The target was a YozE SAM-like domain-containing protein from Bacilli.

Target sequence: MKPFYQYIQKHRNSSGTSQDSKSQLAELIYLDGDFPKTATDFTSISDYIELNSRYSQWVSQFDELWQAYLNND

Starting nanobody, numbered sequentially along the chain: QVQLQESGGGLVQPGGSLRLSCAASGSPVSSLYNGWYRQAPGKQRELVAAIRVDGSPRYADSVKGRFTISRDNAKNTVYLQMNSLKPEDTAVYYCTAYDLLRALRYWGQGTQVTVSS

A model of the two together, with the target as the first chain:
């Protein structure tokens, strides 16, 4: 199973034209140099995202991306 | 389906204590990633505390040392003990559960906590 950090790269829109909030979260994660880049488990990623005020508005989008990750979508 | 019902909110003076309860049905709390969020008027919702499946707790820095999350598997209930309450703890508190098997998150309806002198 690839790391979640690697997985979300396909959800990025580097052209900057997307208003999709999942794409915006993926970009925030990409630019976050402290993000746990090797983690594959919910607990490690959830602990980082949900306790980090930078991500407080993105919990719903995180849940959607996590579900897609588990389904390998 | 997991259903969550919060209770224990109310009005309390600064320095006081409250214990919130979150009764779960549809899955054992021992199989869930449980947490408490709060939202004050005009502010974003924030995680206050979480208890992992293995029972280990996590806390926001703003409540560390004052709040304790726990669970009672026999009653299928998650608790938040809130001590040394401050006016800035005033918020609606929401119980949440993430079902790792189903990859779904569930929310309670919220309970009001008001800390006022």

All structures and effects on binding described here were computed rather than measured.

The first mutant, R58H in CDR2 of the binder, was inferior by the score to the starting design. Neither sequence could be placed on the target with confidence, so no contact explained the difference. R58 was retained.

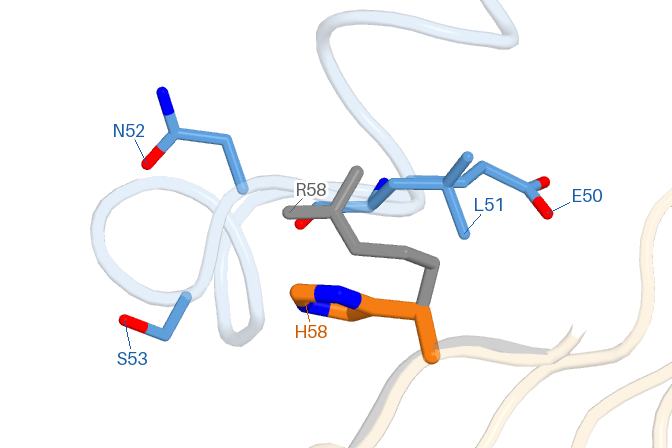
R58H near target E50, L51, N52 and S53, with the old binder laid onto the new pose (old side chain gray, new side chain orange, target residues blue). Each close-up shows one of several predicted models, with close polar atoms joined by dashes; the description keeps to bonds found in a majority of the models.

Combining R52A in CDR2 with R105G in CDR3 was computed to be unfavorable. The mutant lacked two positively charged side chains, but with no reliable binding mode before or after, the loss could not be traced to a contact or to either mutation. The starting design was kept.

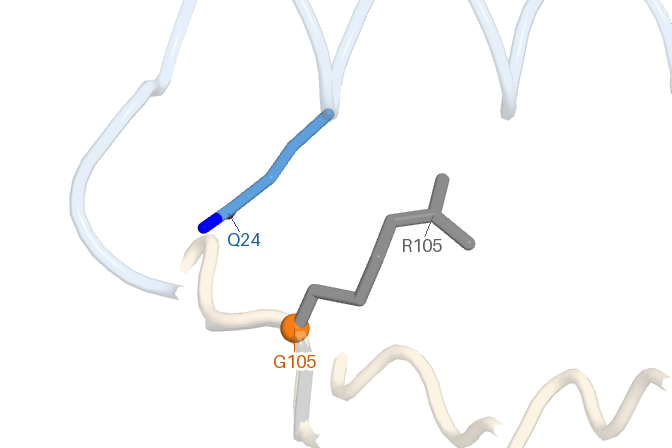
R105G near target Q24, with the old binder laid onto the new pose.

A103V in CDR3 left the prediction essentially unchanged. Whereas the alanine had no dependable placement, the valine lay against target Q67 and L70. This modest addition of nonpolar surface brought no clear benefit in the starting background and was not adopted.

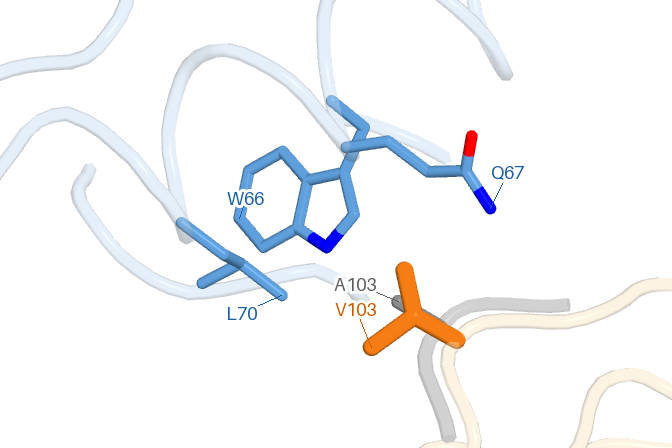
A103V with target W66, Q67 and L70.

With Y33R in CDR1 and L100Y in CDR3, predicted affinity increased greatly. In place of the uncertain starting pose, binder R33 formed salt bridges with target D47 and E50, and binder Y100 packed against target F42. The two acidic residues lie about one helical turn apart, a spacing that suits the broad, positively charged end of an arginine, while a tyrosine ring offers an aromatic partner for phenylalanine. Either mutation or both could have produced the gain. The double mutant became the best design so far.

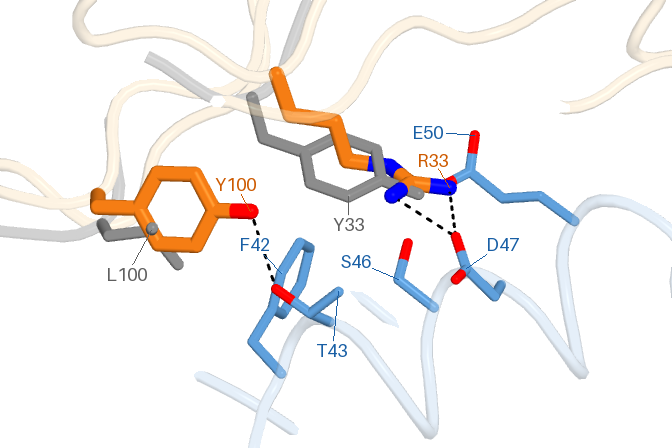
Y33R and L100Y with target F42, T43, S46, D47 and E50.

A mutant of that design carrying Y100G and R105N, both in CDR3, came out far behind in the prediction. Binder Y100 had rested on target F42, and binder R105 had formed salt bridges with target E50 and D63 while lying against V59 and D63. Without the ring and the charge, the complex was no longer well defined. The two effects could not be separated, and both mutations were discarded.

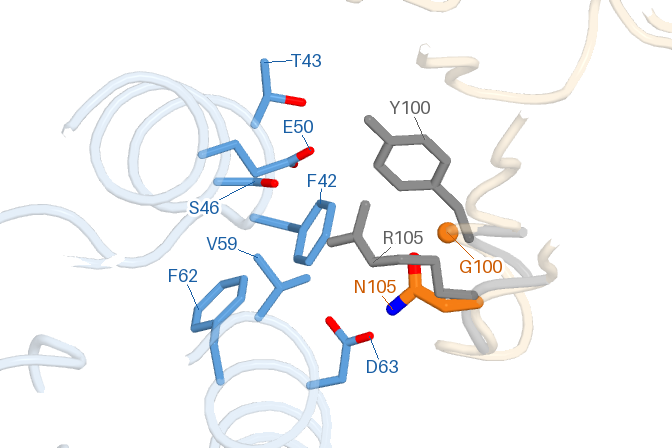
Y100G and R105N laid onto the earlier design's pose, with target residues including F42, E50, V59 and D63.

A103L in CDR3 was superior by the score to the best design so far. The alanine had reached only target Q67, whereas the leucine also met L70; elsewhere, binder R33 gained packing against target S46. The longer side chain probably helped by burying nonpolar surface on L70. Valine had reached the same residues without a benefit, but it is shorter and had been tested before R33 and Y100 were present. L103 was carried forward.

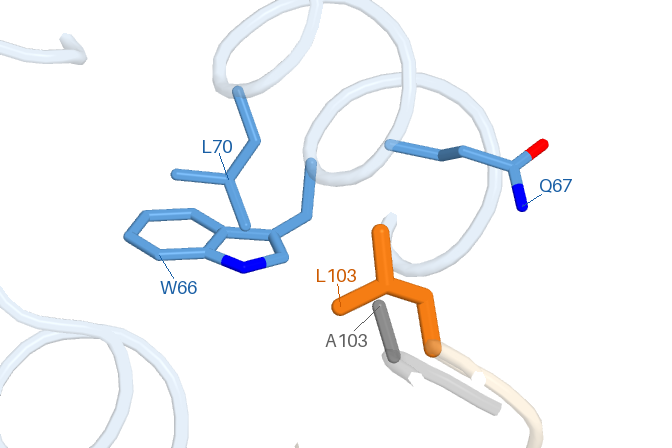
A103L with target W66, Q67 and L70.

Y98R in CDR3 was computed to be strongly unfavorable. The tyrosine had packed against target F42 and D63; the arginine still touched F42 and formed salt bridges with E50 and D63. However, the pose shifted. Binder R33 traded packing on target S46 for E50 and L51, the hydrogen bond from binder Y37 moved to the backbone of target E50, and binder Q44 lost its hydrogen bond to target S56. The new charge may have competed with binder R105 for the same acidic partners while replacing a useful ring. Y98 was retained.

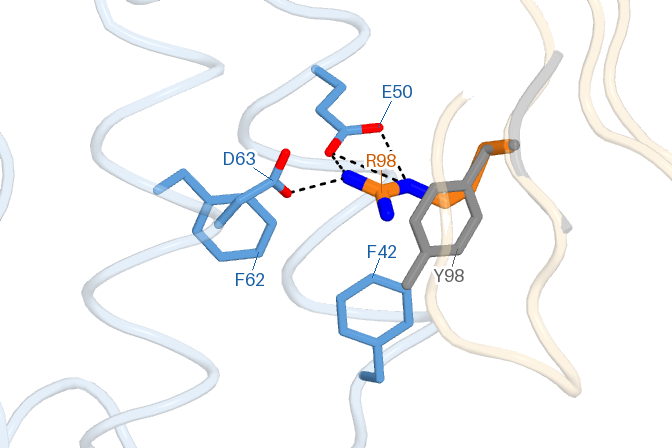
Y98R with target F42, E50, F62 and D63, with the old binder laid onto the new pose.

With Y98L at the same position, predicted affinity decreased sharply. The tyrosine's contacts with target F42 and D63 gave way to a complex that could not be modelled reliably. Together with the arginine result, this suggested that the site needed a flat aromatic side chain, and that hydrophobicity alone was insufficient. The mutation was dropped.

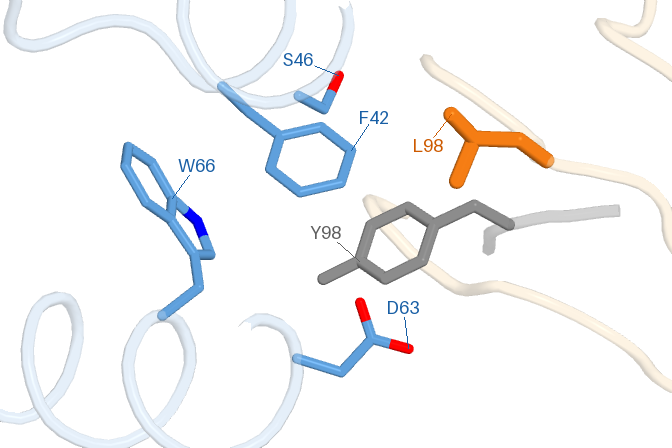
Y98L with target F42, S46, D63 and W66.

The CDR3 mutant L103D was markedly inferior by the score. Leucine had covered target Q67 and L70, but with aspartate the binder had no trustworthy placement. A short, charged side chain is a poor partner for L70, and the acidic target surface may also have repelled it. L103 stayed.

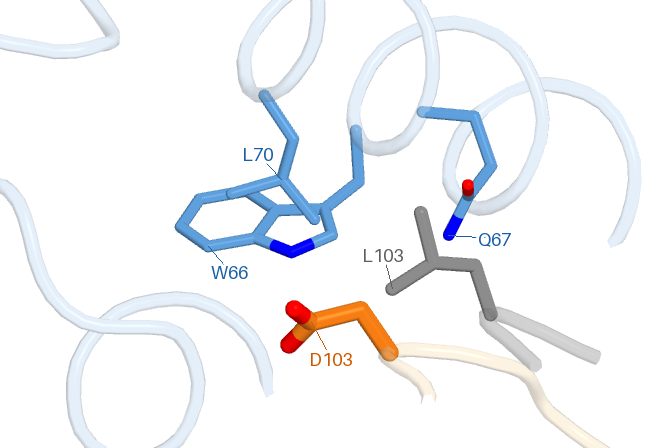
L103D with target W66, Q67 and L70.

R58L in CDR2 came out ahead in the prediction. The leucine preserved the arginine's packing against target D47 and L51 but gave up its salt bridge to D47, and binder R33 lost its contact with target S46. That salt bridge was perhaps dispensable because binder R33 and R52 could also pair with D47. Leucine may therefore have eased a crowding of positive charge while better matching the nonpolar L51. This mutant became the best design so far.

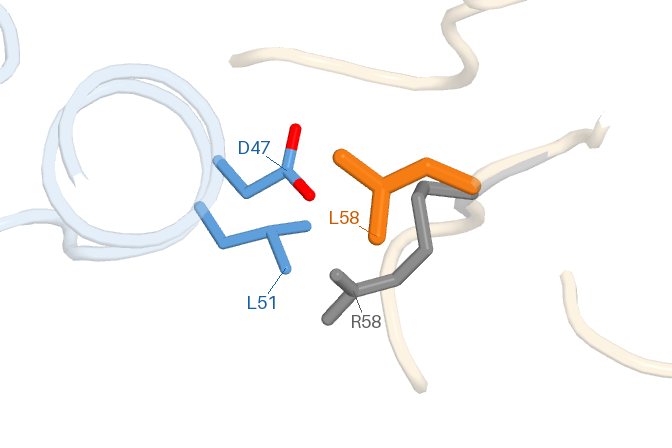
R58L with target D47 and L51.

R105N in CDR3, now made alone, caused a large decrease in predicted affinity. The arginine had linked target E50 and D63 through salt bridges and packed along V59 and D63; with the shorter, neutral asparagine, no convincing pose remained. This single mutation showed that R105 mattered in its own right, probably for both its reach and its charge, and the arginine was kept.

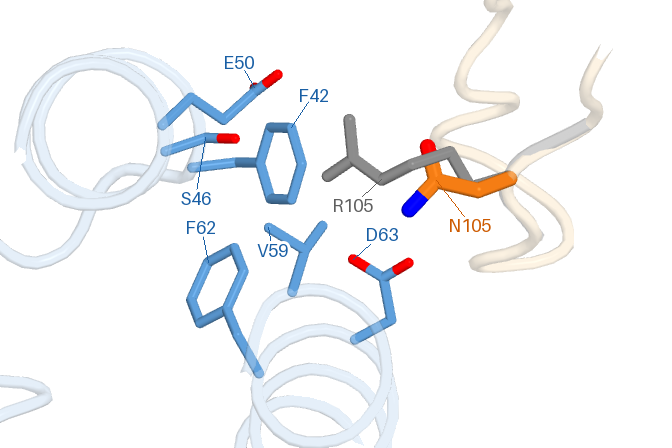
R105N laid onto the earlier design's pose, with target residues including E50, V59, F62 and D63.

The pairing of R52I in CDR2 with R102K in CDR3 was inferior by the score. Binder I52 maintained the packing against target T43 but could not replace the arginine's salt bridge to D47. Binder R102 had only grazed target Q67, and the lysine made no persistent contact. The lost salt bridge was the likelier cause, although neither mutation was tested alone. Neither was carried forward.

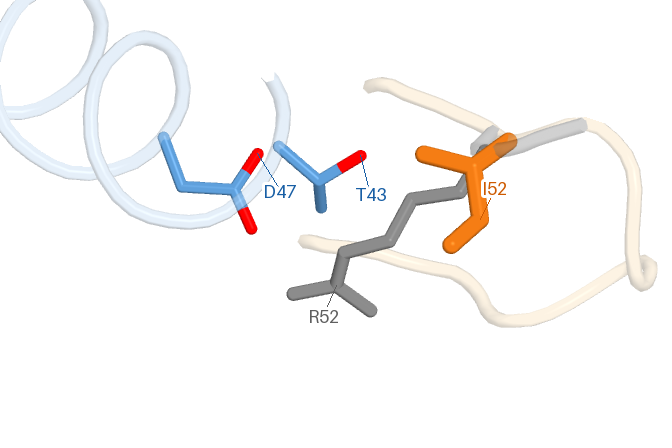
R52I with target T43 and D47.

Y98L together with L104H, both in CDR3, fell far behind the best design so far in the prediction. Binder residue 98 touched target F42 before and after, and residue 104 had no lasting contact in either form, but binder R105 lost its packing against target D63. These small changes did not fully explain so large a loss. Y98L had already been strongly unfavorable alone and may have sufficed here, leaving the effect of L104H unknown. Both were rejected.

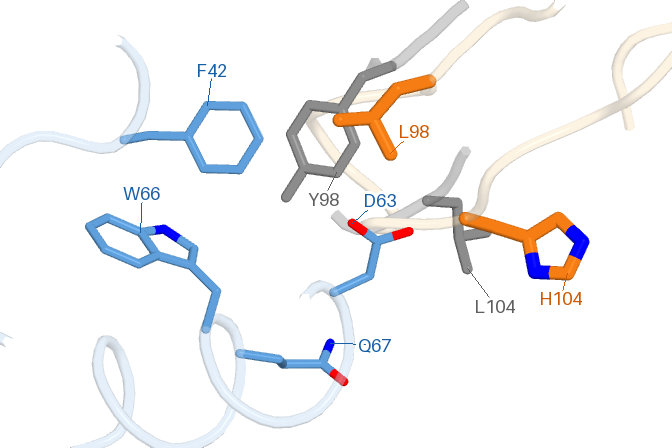
Y98L and L104H with target F42, D63, W66 and Q67.

Y98W was computed to be roughly neutral. In the best design so far, this CDR3 tyrosine lay against target F42, and the larger tryptophan additionally reached D63 and W66. Its tolerance, in contrast to arginine and leucine, supported a preference for an aromatic ring, although the wider contact brought no clear gain. Y98 remained in place.

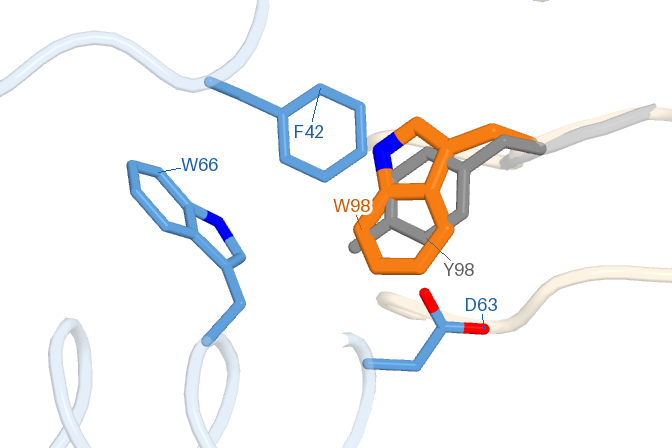
Y98W with target F42, D63 and W66.

For L58N in CDR2, predicted affinity decreased steeply. The leucine's packing against target D47 and L51 was replaced by a hydrogen bond to D47, and a new contact between binder R33 and target F42 did not compensate. Nonpolar coverage of L51 thus appeared more valuable here than a polar bond to D47, a reading compatible with the earlier arginine and histidine results. L58 was retained.

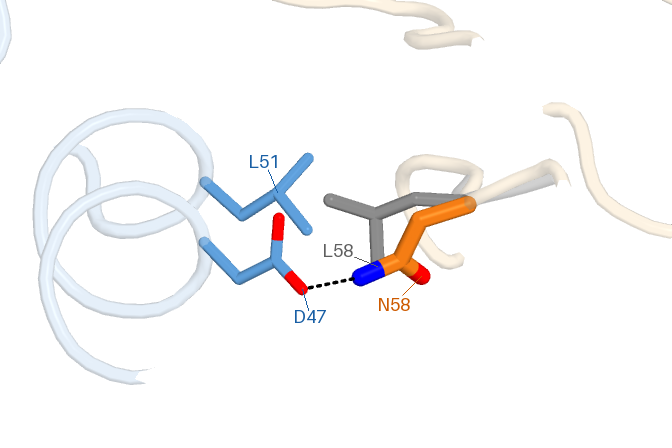
L58N with target D47 and L51.

Restoring two starting residues, through R33Y in CDR1 and L103A in CDR3, was computed to be highly unfavorable. The mutations removed the charge that had paired with target D47 and E50 and shortened the side chain that had spanned target Q67 and L70, and the binding mode became uncertain. Alanine had already trailed leucine at position 103, so the share due to R33Y could not be determined. Neither reversion was kept.

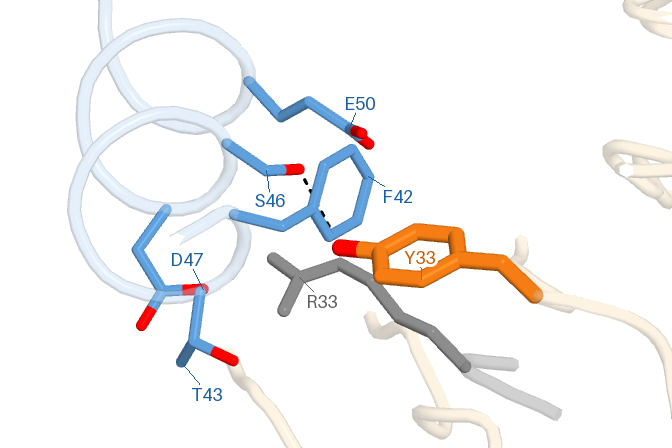
R33Y with target F42, T43, S46, D47 and E50.

The CDR2 mutant Y59Q came out about level in the prediction. Tyrosine and glutamine each only brushed target L51, suggesting that this position contributed little despite adjoining binder L58. The mutation was not adopted.

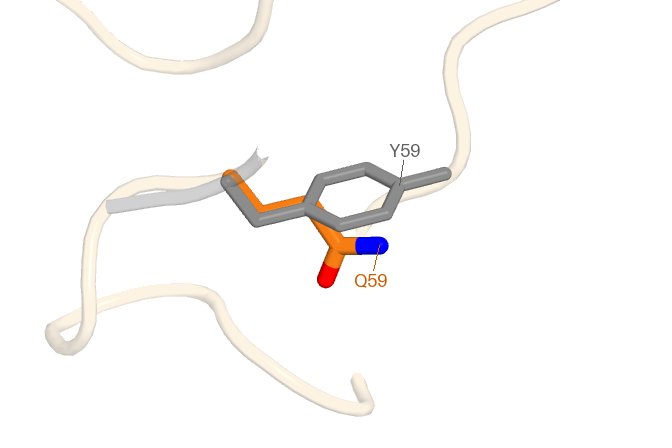
Y59Q, with no target residue close enough to be drawn.

V53T, also in CDR2, made no appreciable difference to predicted affinity. Neither valine nor the similarly shaped threonine engaged the target consistently, which probably explained why the hydroxyl group mattered so little. V53 was kept.

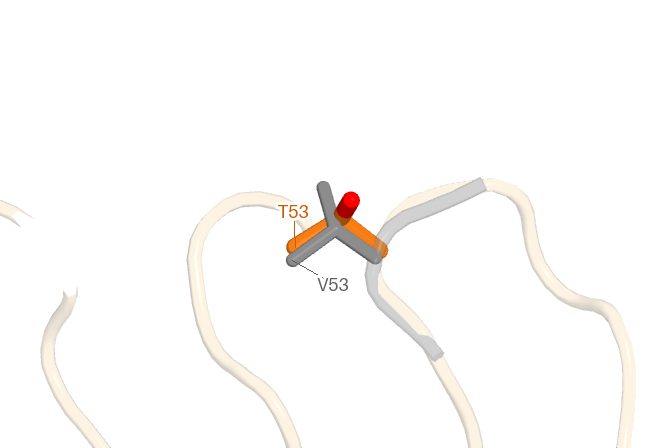
V53T, with no target residue near enough to be shown.

The best design overall carried Y33R, R58L, L100Y and A103L. It was far superior to the starting nanobody by the score, and its interface was modelled with confidence.

Final sequence: QVQLQESGGGLVQPGGSLRLSCAASGSPVSSLRNGWYRQAPGKQRELVAAIRVDGSPLYADSVKGRFTISRDNAKNTVYLQMNSLKPEDTAVYYCTAYDYLRLLRYWGQGTQVTVSS

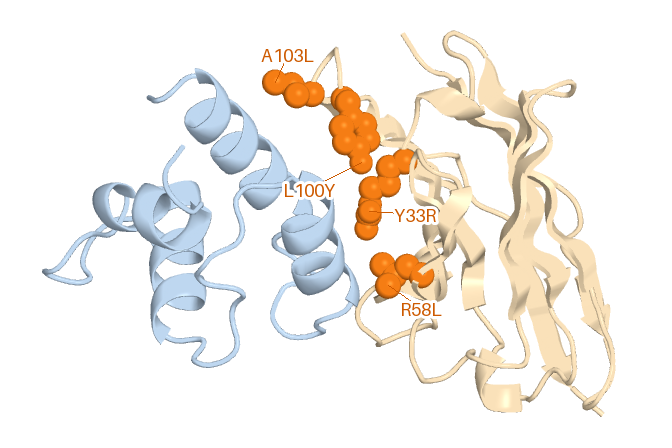
The whole final complex, with the target pale blue, the binder pale orange and the side chains that differ from the start as orange spheres.

Overall, the predictions favored a binder that met the acidic residues of the target's helices with well-placed arginines: R33 at target D47 and E50, R52 at D47, and R105 at E50 and D63. Of these, only R105 was tested by a single mutation. Beside target F42, they favored an aromatic residue at binder position 98, either tyrosine or tryptophan, and probably also at position 100, which was never changed alone. Leucine was preferred at binder position 58, against target D47 and L51, and at position 103, against target Q67 and L70. Binder framework residues, none of them mutated, completed the modelled interface: Y37 and Q44 hydrogen-bonded to target E50 and S56, respectively, and L47 lay against target E50 and L51.

The predictions disfavored replacing binder R105 with a short neutral residue, removing the ring at position 98, or introducing asparagine at 58 or aspartate at 103. Positive charge was not a general advantage on this acidic surface: arginine formed salt bridges from both positions 58 and 98, yet leucine and tyrosine, respectively, were computed to serve better.